# Side-chain swaps in a nanobody against a bacterial NIL domain

A glutamine on a helix sits at the heart of this site, with the nanobody's framework, CDR2 and CDR3 gathered around it. The target is a bacterial NIL domain-containing protein, and the site runs along that helix onto the neighboring strands. Structures and outcomes alike were computed rather than measured, with binding judged from each predicted interface.

Target sequence: MAKLRMLITATAEQVKEPFLWRLGKDYNVVVNVKRANFTEDGGYAYVELEGSVEEIQRATAWLQTTGMIIEPEDRSLFPEQKPG

Starting nanobody: QVQLQESGGGLEQPGGSLRLSCATSGVDITKNDMGWYRQAPGKQRELVATFVLRDFPLYADFVEGRFTISRDNAKNTVYLQMNGLRPEDTAVYYCHALEINRVLGVMREYWGQGTQVTVSS

The predicted pose of the binder on its target:
């Protein structure tokens, strides 16, 4: 089991889609909302996905197809090193 | 057309190391989720390591810090550095690409042909 925290940023049009509900419905992950602020003009959610790495991969892949801006919480952990 | 070609597999002793390579064409590895799966005889294919959100790495629990996924964007190549090899790591290892089309709102999966890793018991 793994956890991934991410910031989801949505425009006014994108907040009309119930993407948090779809995450919990369509993928075998627990969606924990840590903070959120949504208005008719858009907003953001800090969420944590908990589940298998495969289900987290599927869920985040779907989120990327929506056009929302999705960022992992701690980008300093990215392995951008060239292999040796 | 997307092509993924693995190399670097072979026979190794317990505790040894191997580096797998996946040469890619037809996919932008900086904009799509690249990863590694493995399949042992009689078992289901399982995820080993993958980038999610293009560049954030996740690892299966059984990896236990022994493997590292990485990439060289200039060479369009993804790597899996495998250290501390164990007999249970014996499997065919597959490169995986999850191509995300944000305009069409769809995704497609691509697989390499696999490279055999064998760790003697």
């Amino acid at each position: 089991m793994a956890k991934l925290r991410m910031l989801i940023t949505a425009t006014a049009e994108q907040v009309k889609e119930p993407f948090l509900w779809r995450l919990g419905k369509d993928y075998n992950v627990v969606v924990n909302v840590k903070r959120a602020n949504f208005t008719e003009d858009g907003g953001y959610a800090y969420v944590e996905l908990e589940g298998s790495v495969e289900e987290i991969q599927r869920a985040t892949a779907w989120l990327q197809t929506t056009g929302m801006i999705i960022e992992p919480e701690d980008r300093s952990l990215f392995p951008e090193q060239k292999p040796g | 057309q997307v092509q993924l070609q693995e190399s670097g597999g072979g026979l190794e002793q317990p505790g040894g190391s191997l580096r797998l390579s996946c040469a890619t064409s037809g996919v932008d590895i900086t904009k799509n989720d690249m990863g590694w799966y493995r399949q042992a005889p009689g078992k289901q294919r399982e995820l080993v390591a993958t980038f999610v959100l293009r560049d954030f790495p996740l690892y299966a629990d059984f990896v236990e810090g022994r493997f590292t996924i990485s990439r060289d964007n200039a060479k369009n190549t993804v790597y899996l550095q495998m250290n501390g090899l164990r007999p249970e790591d014996t499997a065919v290892y597959y490169c995986h690409a999850l191509e995300i089309n944000r305009v069409l709102g769809v995704m497609r999966e691509y697989w390499g042909q696999g490279t055999q890793v064998t760790v003697s018991s």

Numbering is sequential along each chain, not by an antibody scheme. That glutamine, the target's Gln57, initially hydrogen-bonded to binder Tyr37 and Thr50, while target Gln64 did so to binder Asp33 and Arg102. Every swap below was made in the binder, on the best design so far.

## Leu53 to Val, Leu98 to Gln, Glu109 to Gln

The variant with valine in place of Leu53 and glutamine in place of both Leu98 and Glu109 was predicted to be far less able to bind. It could not be placed reliably on the target. Leu53 in CDR2 had rested against target Met6, Thr60, Gln64, Ile70 and Pro72, and Leu98 in CDR3 against Gln57 and Ala61; Glu109 had no consistent partner. Lost hydrophobic packing was a plausible cause, though no single swap could be blamed.

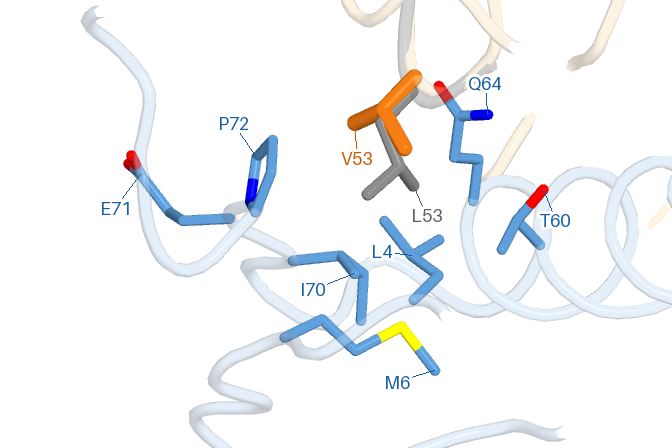
Valine in place of Leu53 near target Met6, Thr60 and Ile70, overlaid on the earlier pose, with the old side chain gray, the new one orange and target residues blue. Here and below, any dashes link polar atoms that lie close in one sampled model; the text counts only contacts that most of the models share.

## Phe56 to Pro

With proline in place of Phe56, predicted recognition was much poorer, and no trustworthy pose emerged. The CDR2 phenylalanine had covered target Leu4 and Pro72. Proline has less reach and restricts the backbone, either of which could have mattered.

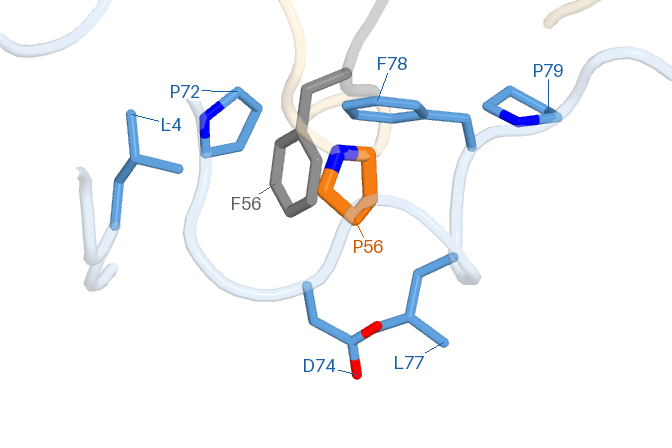
Proline in place of Phe56, overlaid on the earlier pose beside target Leu4 and Pro72.

## Asp55 to Gly, Leu58 to Phe, Leu98 to Asn

When glycine in place of Asp55, phenylalanine in place of Leu58 and asparagine in place of Leu98 were modeled, the complex was strongly destabilized. Its geometry was too uncertain to read. Asp55 had formed a salt bridge with target Arg75, and Leu58 had lain against target Val53 and Ile56. A looser CDR2, a crowding ring or a polar residue at 98 might each have contributed.

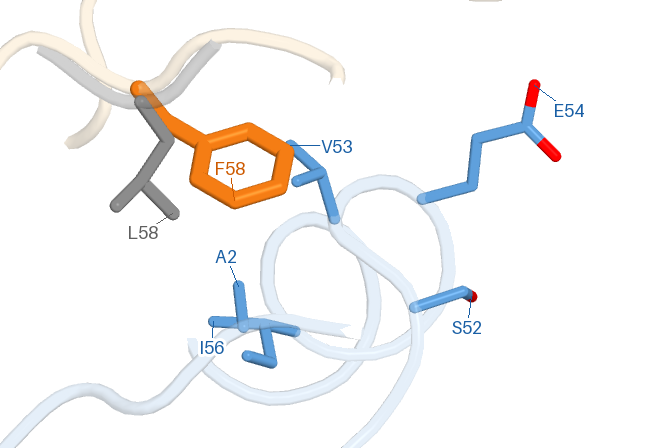
Phenylalanine in place of Leu58, overlaid on the earlier pose near target Val53 and Ile56.

## Asp33 to Trp, Ile100 to Thr, Arg102 to Tyr

Predicted affinity stayed about the same with tryptophan in place of Asp33, threonine in place of Ile100 and tyrosine in place of Arg102. The hydrogen bonds from 33 and 102 to target Gln64 vanished, but Thr100 supplied one while retaining the isoleucine's packing. Trp33 in CDR1 lay over target Thr60, Ala61 and Gln64, and Tyr102 against Thr65 and Gly67. Elsewhere, binder Leu53 lost some packing and Asp55 its salt bridge. Gains and losses apparently canceled, and the swaps were not kept.

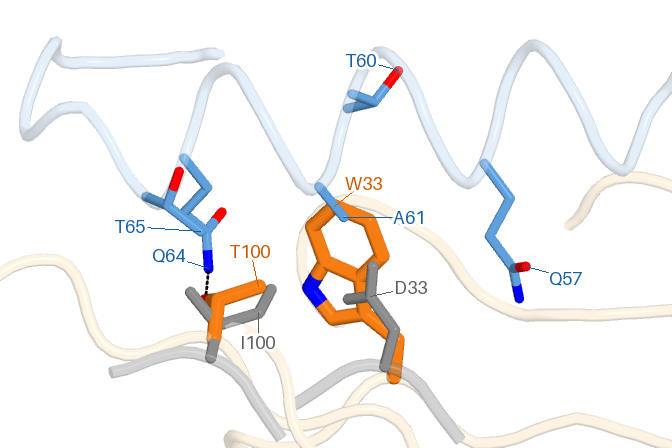
Threonine in place of Ile100 and tryptophan in place of Asp33, with target Thr60, Ala61, Gln64 and Thr65.

## Pro57 to Tyr

Weaker binding was computed for tyrosine in place of Pro57. The proline had no lasting target contact, whereas tyrosine leaned on target Gln81 and hydrogen-bonded to its backbone. However, binder Asp33 and Tyr37 lost their bonds to Gln64 and Gln57. The peripheral gain seemed to cost central contacts, perhaps because proline had been shaping CDR2.

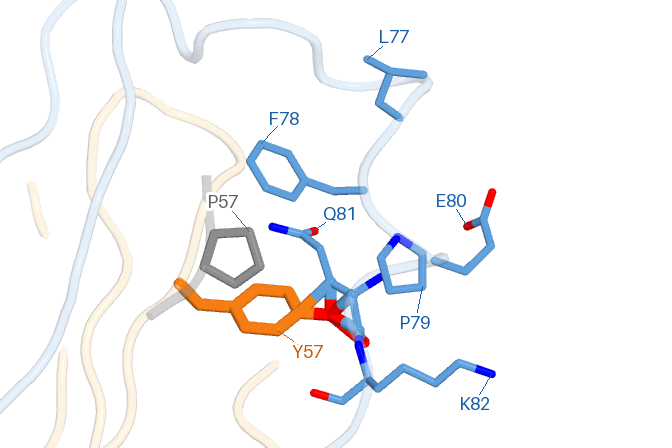
Tyrosine in place of Pro57 beside target Pro79, Glu80 and Gln81.

## Asp55 to Asn, Phe56 to Tyr, Val106 to Thr

Asparagine in place of Asp55, tyrosine in place of Phe56 and threonine in place of Val106 together favored predicted binding, giving a new best design. Tyr56 preserved the aromatic cover over target Leu4 and Pro72. Asn55 gave up the Arg75 salt bridge and only grazed Pro72, while Thr106, like valine, just brushed target Thr65. The salt bridge was evidently dispensable here, but the contacts did not reveal which swap helped.

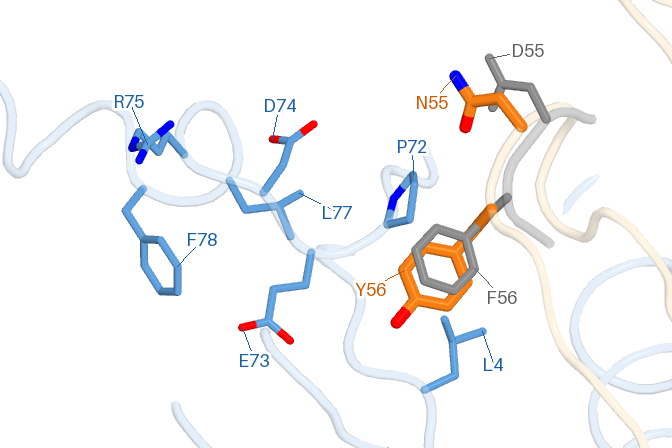
Tyrosine in place of Phe56 and asparagine in place of Asp55, with target Leu4, Pro72 and Arg75.

## Leu53 to Val, Tyr59 to Val, Ile100 to His

The variant with valine in place of both Leu53 and Tyr59, and histidine in place of Ile100, was expected to be much less able to bind. Val53 still met target Thr60, Ile70 and Pro72 but fell short of Met6 and Gln64. His100 lost packing on Thr65 and hydrogen-bonded to Gln64, which binder Arg102 no longer did. Position 59 stayed marginal. Suspicion fell on the shortened side chain at 53, although it was not isolated.

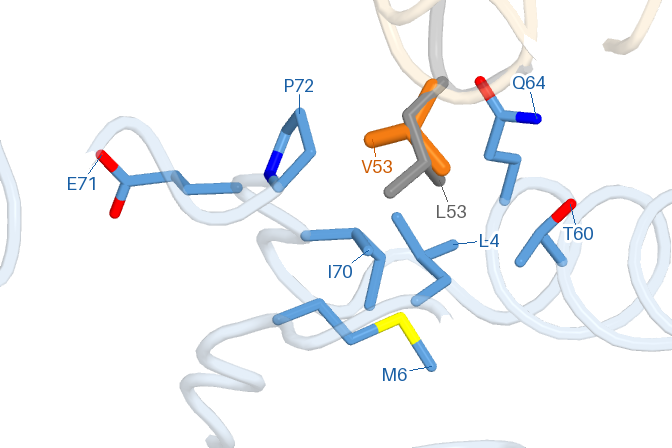
Valine in place of Leu53 among target Met6, Thr60, Gln64, Ile70 and Pro72.

## Arg54 to Val

With valine in place of Arg54, predicted recognition improved, and this became the best design so far. Both side chains merely skimmed target Gln64, so contacts offered little explanation. In the starting design the arginine had been near target Arg75, and removing a like charge may have helped, as might a more compact residue in CDR2.

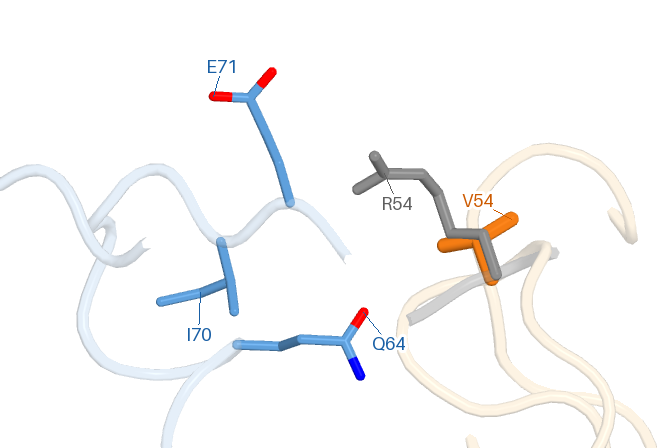
Valine in place of Arg54 near target Gln64, Ile70 and Glu71.

## Val52 to Ile

When isoleucine in place of Val52 was modeled, the complex was greatly destabilized. This CDR2 residue kept its packing on target Gln57 and added Thr60. The extra contact did not mean a better fit; possibly there was no room for another methylene against the helix.

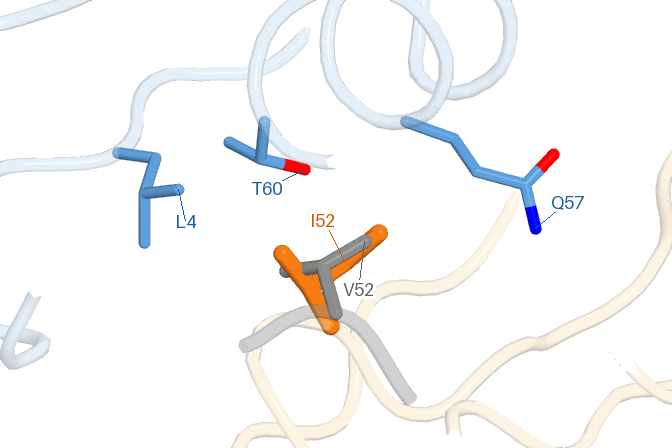
Isoleucine in place of Val52 beside target Gln57 and Thr60.

## Val54 to His

Predicted affinity went down with histidine in place of Val54. A glancing contact with target Gln64 became one with Ile70. Binder Leu98 gained packing on Gln57, but Asp33 lost its bond to Gln64 and Ile100 its packing on Thr65. With arginine also trailing valine, a small residue seemed to suit this position.

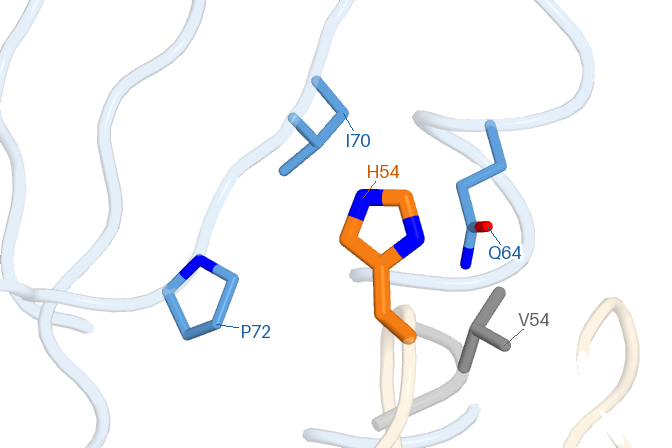
Histidine in place of Val54 near target Gln64, Ile70 and Pro72.

## Leu98 to Ile

Tighter binding was computed for isoleucine in place of Leu98, and the swap was carried forward. In the preceding best design, leucine had scarcely reached target Ala61; isoleucine settled against both Gln57 and Ala61. Branching closer to the backbone probably fitted the helix better at no cost in hydrophobicity.

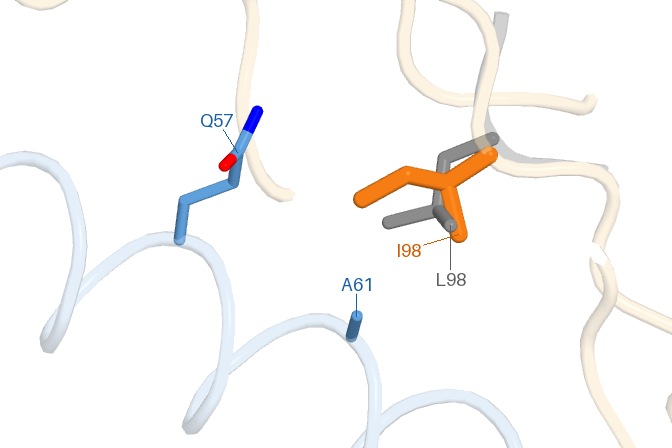
Isoleucine in place of Leu98 beside target Gln57 and Ala61.

## Lys31 to Thr

Threonine in place of Lys31 was roughly neutral for predicted binding and was not kept. Neither residue at this CDR1 position engaged the target consistently, which probably explained the indifference.

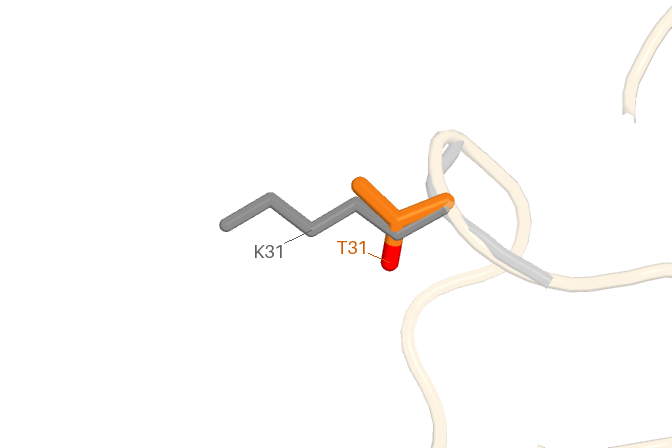
Threonine in place of Lys31, with no target residue close enough to draw.

## Gly105 to Leu

The variant with leucine in place of Gly105 was expected to be about as able to bind as the best design so far, which stood. Leucine turned a faint CDR3 contact with target Thr65 into real packing, but covering this edge of the site apparently added little.

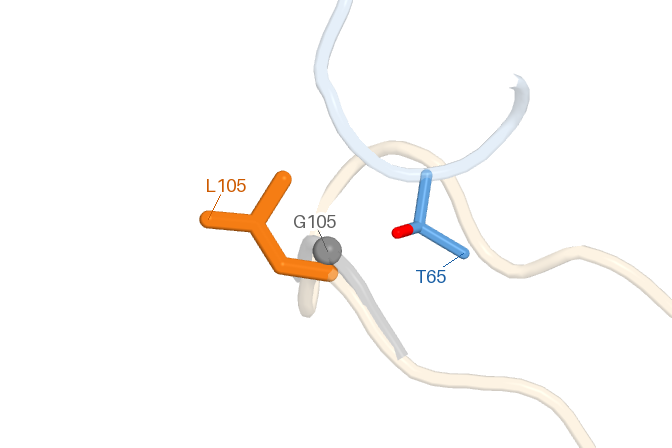
Leucine in place of Gly105 beside target Thr65.

## Leu53 to Asn

With asparagine in place of Leu53, predicted recognition was far poorer. Asparagine still met target Gln64, Ile70 and Pro72, and even hydrogen-bonded to the Ile70 backbone, but lost Met6 and Thr60. That bond presumably could not repay putting an amide in a largely nonpolar hollow. Together with the valine variants, this suggested a need for both leucine's reach and its hydrophobicity.

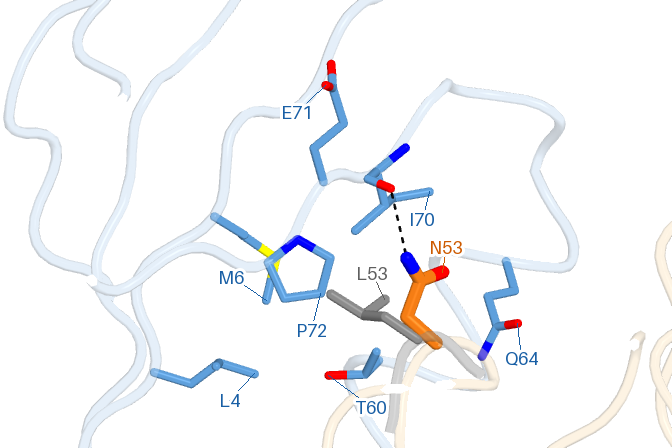
Asparagine in place of Leu53 among target Met6, Thr60, Gln64, Ile70 and Pro72.

## Tyr56 to Met, Leu58 to Arg, Tyr59 to Trp

When methionine in place of Tyr56, arginine in place of Leu58 and tryptophan in place of Tyr59 were modeled, the complex was severely destabilized. The nanobody shifted on the target. Met56 kept target Pro72 but lost Leu4, Arg58 kept target Val53 but lost Ile56, and Trp59 remained marginal. Binder Asp33 also lost its bond to Gln64. Thinner hydrophobic cover was a likely cause, though the swaps could not be separated.

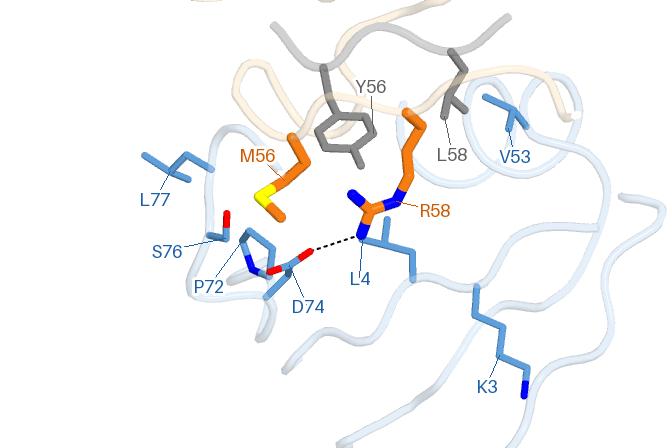
Methionine in place of Tyr56 and arginine in place of Leu58, with target Leu4, Val53 and Pro72.

## Tyr56 to Arg

Predicted affinity fell steeply with arginine in place of Tyr56. Arginine reached target Leu4 but not Pro72. As with proline and methionine, the result suggested that this nonpolar patch needed an aromatic ring spanning both residues.

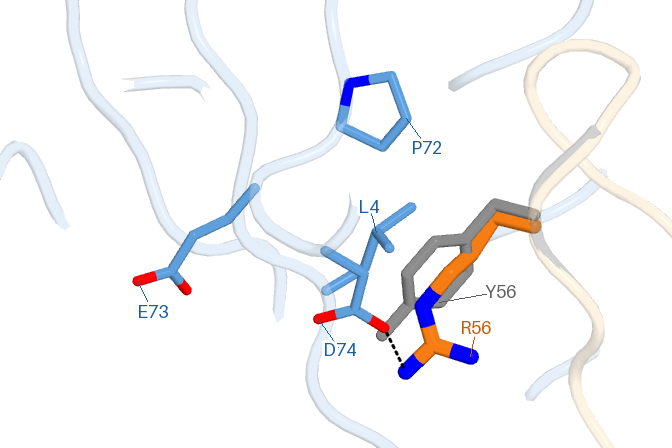
Arginine in place of Tyr56 near target Leu4, Pro72, Glu73 and Asp74.

## The final design and what this target wants

The best design overall carried Val54, Asn55, Tyr56, Ile98 and Thr106. It had a confidently modeled interface and was predicted to bind far better than the starting nanobody.

Final nanobody: QVQLQESGGGLEQPGGSLRLSCATSGVDITKNDMGWYRQAPGKQRELVATFVLVNYPLYADFVEGRFTISRDNAKNTVYLQMNGLRPEDTAVYYCHAIEINRVLGTMREYWGQGTQVTVSS

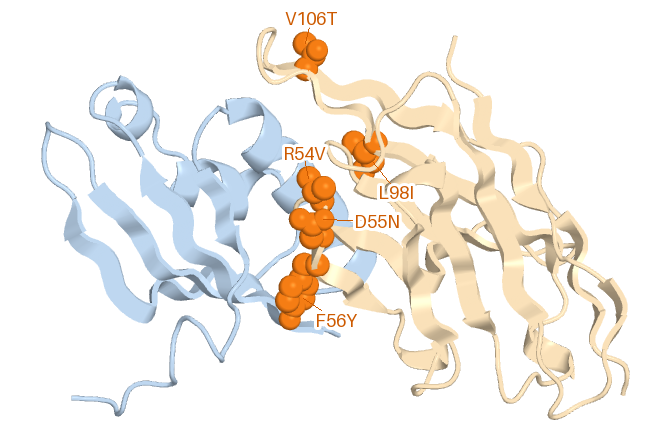
The whole final complex, with the target pale blue, the binder pale orange and side chains that differ from the start as orange spheres.

The predictions favored a closely fitted, hydrophobic CDR2: leucine at 53 reaching target Met6, Thr60 and Ile70, and an aromatic ring at 56 across Leu4 and Pro72. Leucine at 58, against target Val53 and Ile56, looked worth keeping, though it was never changed alone. Valine was preferred at 52 and 54, and proline at 57.

Along the helix, they favored isoleucine at 98 against target Gln57 and Ala61. Binder Tyr37 and Thr50 kept their hydrogen bonds to Gln57, and Asp33 and Arg102 theirs to Gln64, although another arrangement around Gln64 did about as well. Binder Ile100 and Met107 covered Ala61 and Thr65.

The predictions argued against shorter or polar residues at 53, losing the ring at 56, and extra bulk at 52 or 54. Neither the salt bridge to target Arg75 nor added contacts at the rim appeared as valuable as a snug fit at the center.